The starting design is a nanobody set against a HicA family toxin from a type II toxin-antitoxin system in Chloroflexota. All structures and outcomes here come from computer prediction, with nothing measured at the bench.

Target sequence: MHVACHGASTKYAELARKLRRLGCYFTRYGAGSHEMWRNPATGKQSPIAYHATKEIGPKLLSRILRQLGIDREDFDQA

Starting nanobody: QVQLVESGGGLVQPGRSLRLSCAASGYILPAAYMAWYRQAPGKQRELVASIGGSGSTYYADSVKGRFTISRDNGKNTVYLQMNSLKPEDTAVYYCNVPAYNYWGQGTQVTVSS

The predicted pose of the binder on its target:
Amino acid sequence: MHVACHGASTKYAELARKLRRLGCYFTRYGAGSHEMWRNPATGKQSPIAYHATKEIGPKLLSRILRQLGIDREDFDQA
Amino acid sequence: QVQLVESGGGLVQPGRSLRLSCAASGYILPAAYMAWYRQAPGKQRELVASIGGSGSTYYADSVKGRFTISRDNGKNTVYLQMNSLKPEDTAVYYCNVPAYNYWGQGTQVTVSS
Repeated sequence: MHVACHGASTKYAELARKLRRLGCYFTRYGAGSHEMWRNPATGKQSPIAYHATKEIGPKLLSRILRQLGIDREDFDQA
Repeated sequence: QVQLVESGGGLVQPGRSLRLSCAASGYILPAAYMAWYRQAPGKQRELVASIGGSGSTYYADSVKGRFTISRDNGKNTVYLQMNSLKPEDTAVYYCNVPAYNYWGQGTQVTVSS
């Protein structure tokens, strides 16, 4: 029996996984339960809300990628 | 794992050019960034330039307009074209894949009259 679960509730986990595959990593907590993430390939950082929601909307995702200096195509392929 | 082999370093006069190459063997995720870092004596290693799988590039302010990073078809070789070299560019240059923390042995660039 095959069980396929494609819950949108895991999009934060998918974001974090792809960011790590691109070389980004968590550095510290910031204000308001935000996680500070750094991209060593660009020297840039972005706050990401860990506990606010499990879903990352398209506008928020675009902001995070821009702040980390990540091309969307590279993120999608990660 | 993956081996990174840098080449192209040398001793040059100020104002001259060098082209560094970094050949990677083994598997690298196509989207992964490849980067050049440098370390001068007594200083910390610093990011010089990086390039993503899509070809997007980033440069340290100290090298913008003088250095160009590029990546060949197949994405396993990265180049750093270094124009208008200055004595301050003297360093060991390292190729790196940040996602895997892979580093080459480095290639020396010396800019001196």

The binder's CDR2 meets an acidic patch, where Ser54 hydrogen-bonds to target Asp71 and Asp74. In CDR1, Leu29 and Ala31 rest on target helices, while Tyr33 touches target Leu22 and Ala41 and bonds to the backbone of target Gly69. The target loop from Pro40 to Thr42 is held by binder Tyr37, Leu47, Ser50, Tyr58 and Pro98. Each step is compared with the reference, meaning the best design so far.

The first step changes binder tyrosine 58 to arginine, removing a ring that lies against target Thr42. The predicted effect is negative. Arg58 still reaches Thr42 but also sits against target Lys44, so repulsion between positive charges is a likely cost.

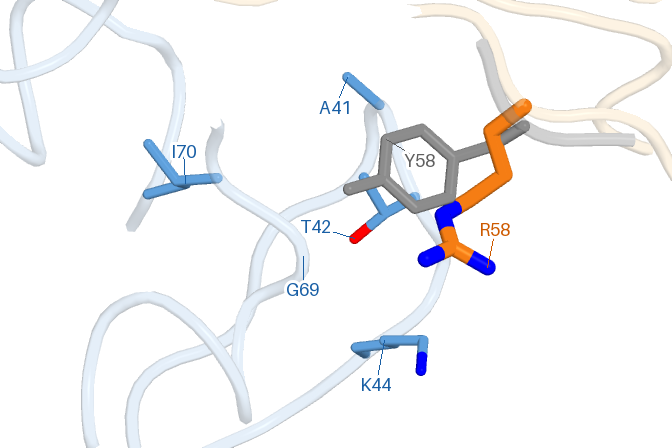
Binder tyrosine 58 (gray) to arginine (orange), with target residues including Thr42 and Lys44 in blue. These views use one predicted model apiece and draw its polar contacts as dashes; a bond that most other predictions lack is treated as absent in the text.

Next comes glycine 52 to histidine, at a CDR2 position that only grazes target Asp74. The calculation strongly disfavors it. No reliable binding arrangement emerges, perhaps because a ring is too bulky for the space beside the acidic patch.

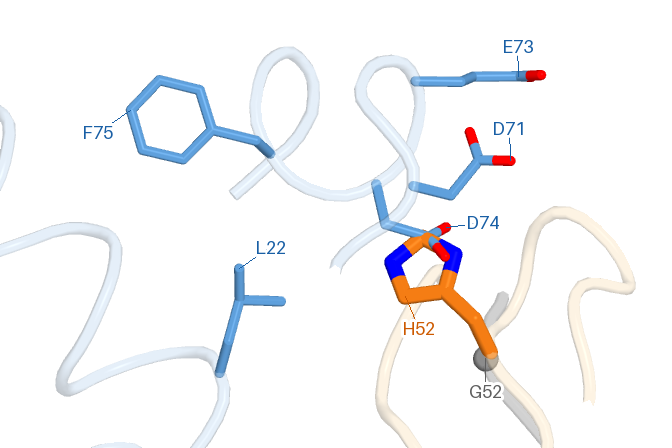
Glycine 52 to histidine, overlaid on the earlier pose near target Asp71, Glu73 and Asp74.

Leucine 29 to arginine and tyrosine 58 to phenylalanine then arrive together. The old residues touch target Arg21 and Thr42, respectively. This variant is expected to be a stronger binder, and both replacements enter the reference. Each new side chain keeps the same partner, with Arg29 even placing its positive charge near that of target Arg21. The contacts do not explain the gain, and neither replacement can take the credit alone.

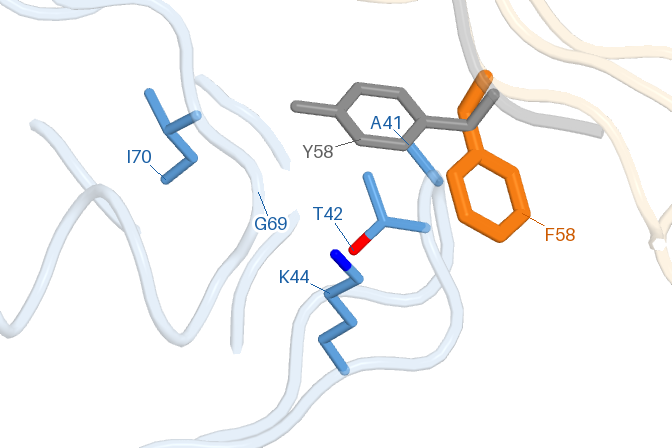
Tyrosine 58 to phenylalanine, beside target Thr42, Lys44 and Gly69.

Another pair is alanine 31 to arginine and, in CDR3, proline 98 to phenylalanine. In the reference, the alanine touches target Gln77, and the proline meets target Pro40 and Ala41. The predicted effect is strongly negative. Arg31 forms salt bridges with target Glu73 and Asp74, and Phe98 keeps the proline's partners. However, binder Tyr37 loses its hydrogen bond to the Pro40 backbone, and binder Leu47 leaves target Thr42. The added bulk may lever the framework away from that loop.

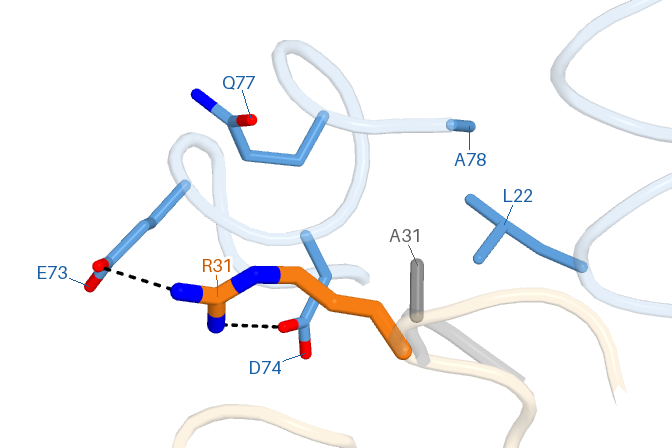
Alanine 31 to arginine, with target Glu73, Asp74 and Gln77.

Glycine 53 to arginine alters a CDR2 residue whose backbone hydrogen-bonds to target Asp74. A much weaker binder is expected. The complex can no longer be modelled with confidence. Although arginine complements the patch in charge, the loop may depend on glycine's small size or backbone freedom.

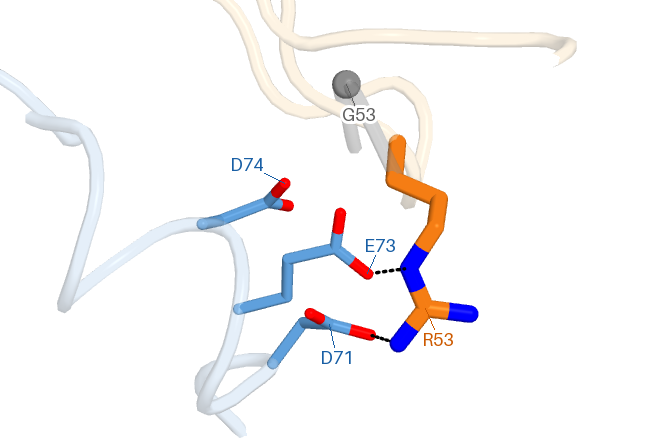
Glycine 53 to arginine, near target Asp71, Glu73 and Asp74.

The following step takes glycine 52 to proline, again at the edge of target Asp74. It is heavily disfavored by the calculation, and the binder's placement becomes uncertain. Proline restricts the backbone, which could distort the loop that presents binder Gly53 and Ser54.

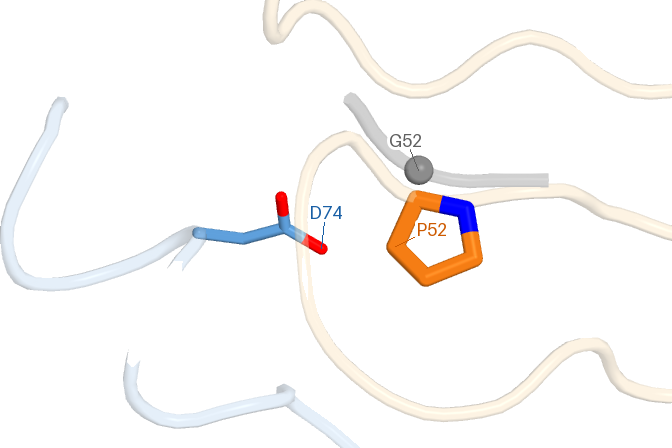
Glycine 52 to proline, superimposed on the earlier pose beside target Asp74.

Serine 50 to aspartate is combined with a reversion, phenylalanine 58 to tyrosine. The serine hydrogen-bonds to the backbone of target Ala41, and the phenylalanine leans on target Thr42. The calculation disfavors the pair. The binder adopts a different pose, with Asp50 bonding to target Tyr25 and forming a salt bridge with target Arg38, while Tyr58 meets target Arg38 and Gln45. Since the starting pose accommodates tyrosine, aspartate is the likelier cause, possibly because it cannot donate a hydrogen bond as serine can.

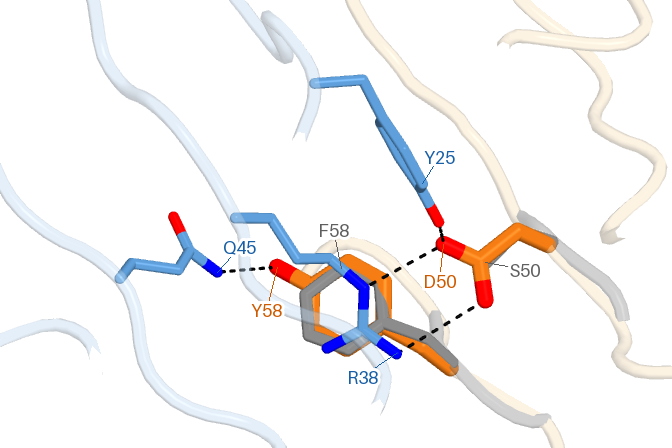
Serine 50 to aspartate and phenylalanine 58 to tyrosine, with the old binder overlaid on the new pose by target Tyr25, Arg38 and Gln45.

In CDR1, tyrosine 33 to phenylalanine removes the hydroxyl from a ring that currently touches target Leu22 and Ala41. The predicted effect is positive, and the replacement is carried forward. Phe33 lies against target Ala41 and Ile70, although binder Ser56 loses contacts with the acidic patch. A plain ring probably suits these nonpolar neighbors better, especially as the tyrosine's bond to target Gly69 is already absent before this step.

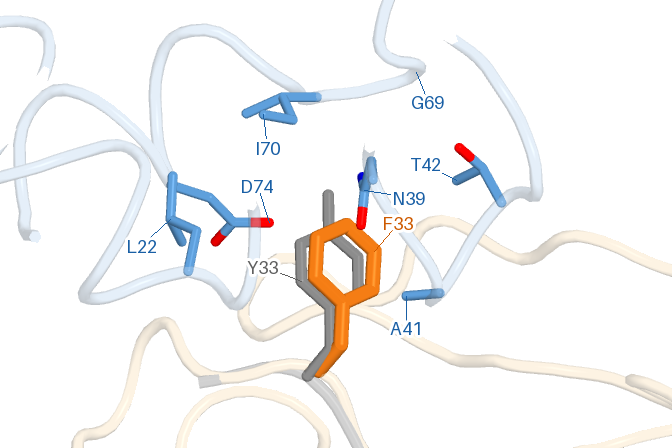
Tyrosine 33 to phenylalanine, among target Leu22, Ala41 and Ile70.

Glycine 53 to proline returns to the residue that bonds to target Asp74 through its backbone. This design is expected to bind far more weakly. Pro53 still touches Asp74, but the hydrogen bond is gone and the CDR1 contacts shift. Proline has no backbone NH to donate, and its rigidity probably fits this loop poorly.

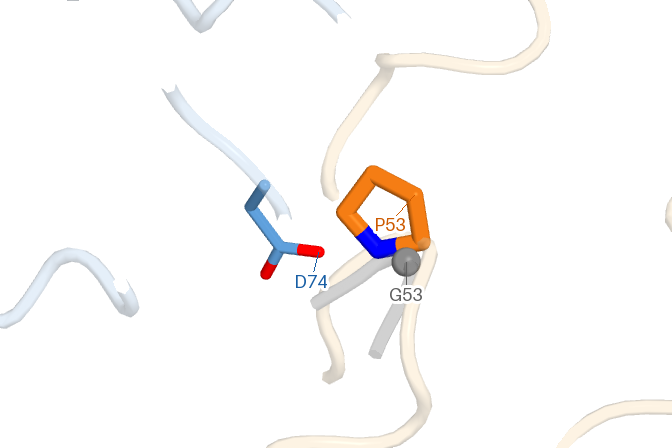
Glycine 53 to proline, next to target Asp74.

Serine 56 to arginine lengthens a CDR2 side chain that only brushes target Asp71 and Asp74. The prediction is essentially unchanged, so the reference keeps serine. Arg56 makes a salt bridge with Asp71 and touches target Gly69. The cost of ordering and partly desolvating a long, charged side chain may cancel that benefit.

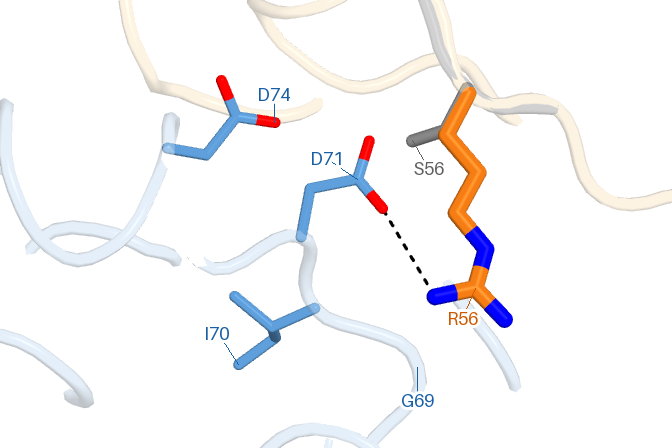
Serine 56 to arginine, with target Gly69, Asp71 and Asp74.

With serine 54 to asparagine, the residue being replaced hydrogen-bonds to target Asp71 and Asp74, also reaching the latter through its backbone. The predicted effect is large and negative. There is no dependable pose to inspect, but the longer amide plausibly cannot reproduce the close fit of serine's hydroxyl.

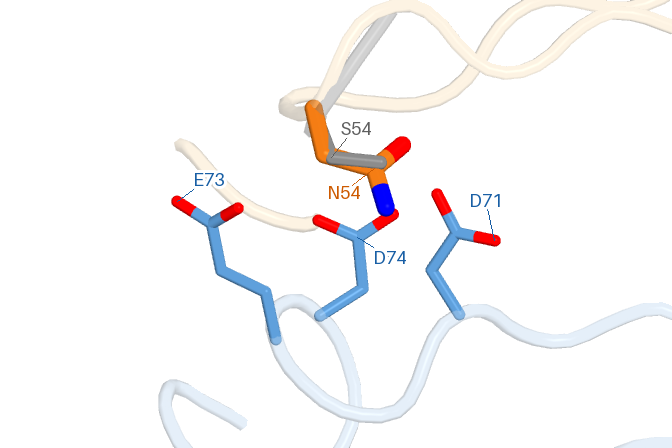
Serine 54 to asparagine, placed on the earlier pose near target Asp71, Glu73 and Asp74.

Alanine 31 to asparagine is then paired with glycine 53 to proline. The alanine rests on target Asp74 and Gln77, and the glycine backbone bonds to Asp74. The combination is strongly disfavored by the calculation. The binder sits differently, with Asn31 hardly reaching Gln77 and Pro53 against target Glu73, Asp74 and Gln77. Proline alone is already very costly, so this says little about asparagine.

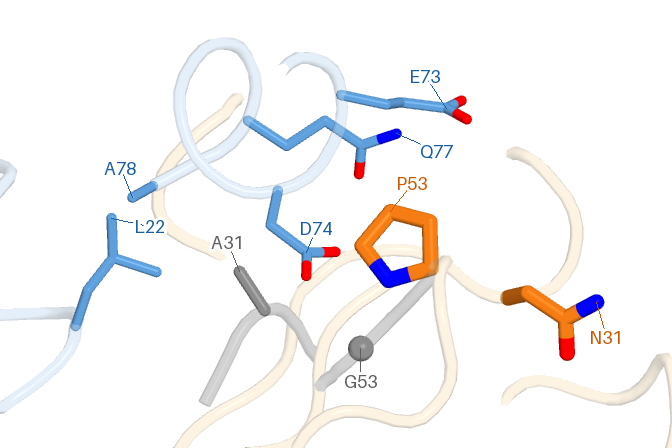
Alanine 31 to asparagine and glycine 53 to proline, with target Glu73, Asp74 and Gln77.

Glycine 52 to serine adds a small side chain where there is only marginal contact with target Asp74. The calculation favors it, and it joins the reference. Ser52 hydrogen-bonds to target Asp71 and Asp74. Elsewhere, binder Phe58 gains target Gly69, while binder Ala31 loses target Gln77. Unlike histidine or proline, serine seems able to offer the carboxylates a donor without crowding or distorting the loop.

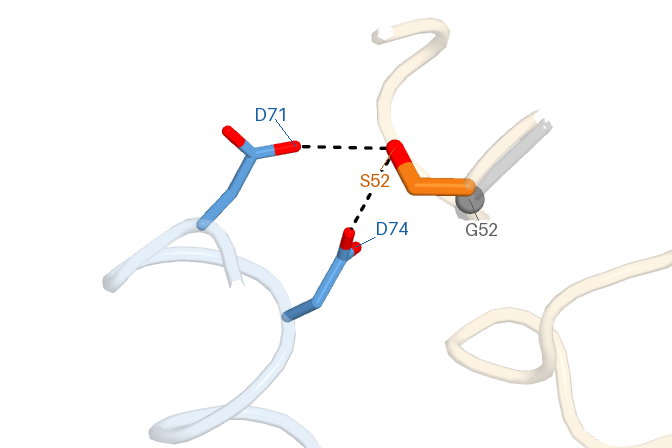
Glycine 52 to serine, beside target Asp71 and Asp74.

Alanine 31 to asparagine now appears by itself, replacing a methyl group that touches target Asp74. The result is expected to be a much weaker binder. Asn31 finds no lasting partner, binder Arg29 and Phe33 lose target Arg21 and Ile70, respectively, and the backbone bond from binder Gly53 to Asp74 disappears. These scattered losses suggest that a small residue here lets both loops sit close.

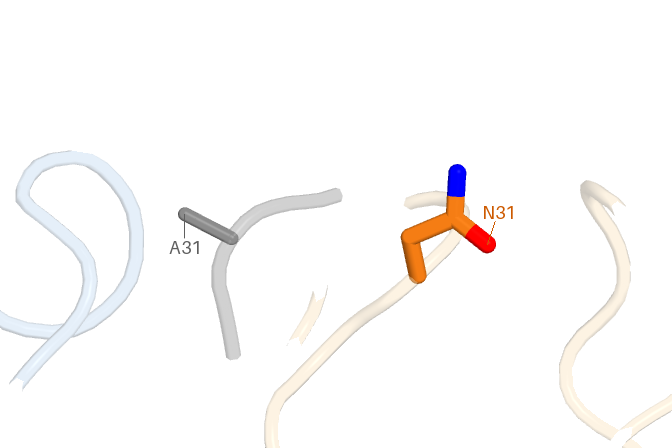
Alanine 31 to asparagine, with the old binder overlaid on the new pose and no target residue near enough to draw.

Arginine 29 to tryptophan replaces the side chain lying against the like-charged target Arg21. The predicted effect is negative. Trp29 keeps that contact and removes the apparent repulsion, so the contacts offer no clear explanation.

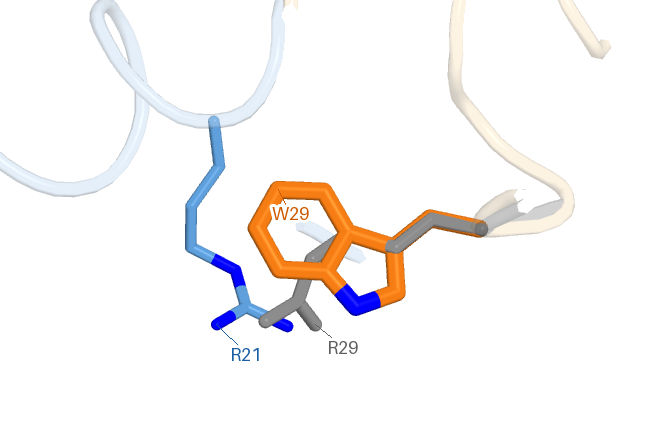
Arginine 29 to tryptophan, next to target Arg21.

Glycine 53 to proline is next combined with serine 56 to arginine. In this reference, the glycine backbone bonds to target Asp74 and the serine to target Asp71. Weaker binding is predicted. Arg56 forms its salt bridge with Asp71, but Pro53 merely touches Asp74, and binder Ser52 loses its bond to Asp71. The charge pair apparently cannot make up for the disrupted hydrogen bonds.

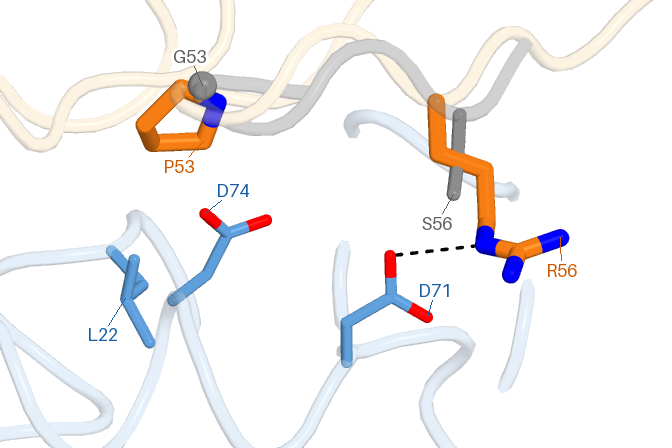
Glycine 53 to proline and serine 56 to arginine, with target Leu22, Asp71 and Asp74.

Serine 56 to arginine also comes with tyrosine 100 to leucine. The serine bonds to target Asp71, while the CDR3 tyrosine has no consistent target partner. The predicted effect is about neutral, and neither replacement is kept. Leu100 likewise makes no lasting contact. Arg56 pairs with Asp71, but binder Ser52 loses its bond to that residue and binder Gly53 its bond to target Asp74, suggesting an even trade.

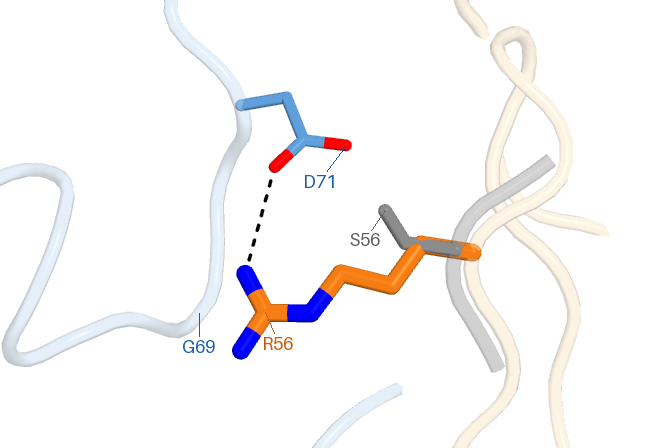
Serine 56 to arginine, near target Gly69 and Asp71.

The best design overall carries leucine 29 to arginine, tyrosine 33 to phenylalanine, glycine 52 to serine and tyrosine 58 to phenylalanine. It is expected to be a much stronger binder than the start, and its interface is modelled with confidence.

Final sequence: QVQLVESGGGLVQPGRSLRLSCAASGYIRPAAFMAWYRQAPGKQRELVASISGSGSTFYADSVKGRFTISRDNGKNTVYLQMNSLKPEDTAVYYCNVPAYNYWGQGTQVTVSS

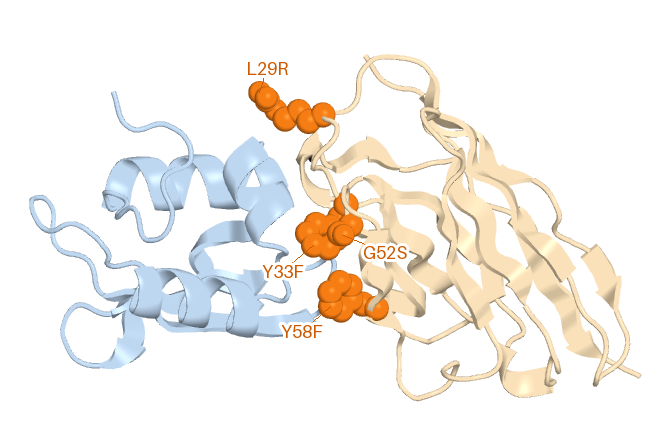
The whole final complex, with the target pale blue, the binder pale orange and side chains that differ from the start as orange spheres.

Against this target, the predictions favor a compact CDR2 that offers hydrogen bonds to target Asp71 and Asp74, with serines at binder positions 52 and 54 and glycine between them. They also favor a small alanine at binder position 31 and phenylalanine at 33, the latter against target Ala41, Thr42 and Ile70. An aromatic ring suits binder position 58, while binder Tyr37, Leu47, Ser50 and Pro98 hold the target loop around Ala41, though those residues are never varied alone. Arginine is preferred to tryptophan at binder position 29, for unclear reasons.

The predictions argue against proline or bulk at binder positions 52 and 53, asparagine at 31 or 54, arginine at 58 beside target Lys44, and probably aspartate at 50. No variant that adds a salt bridge improves on its reference, so the acidic patch appears best served by short hydrogen-bond donors on a closely fitting loop.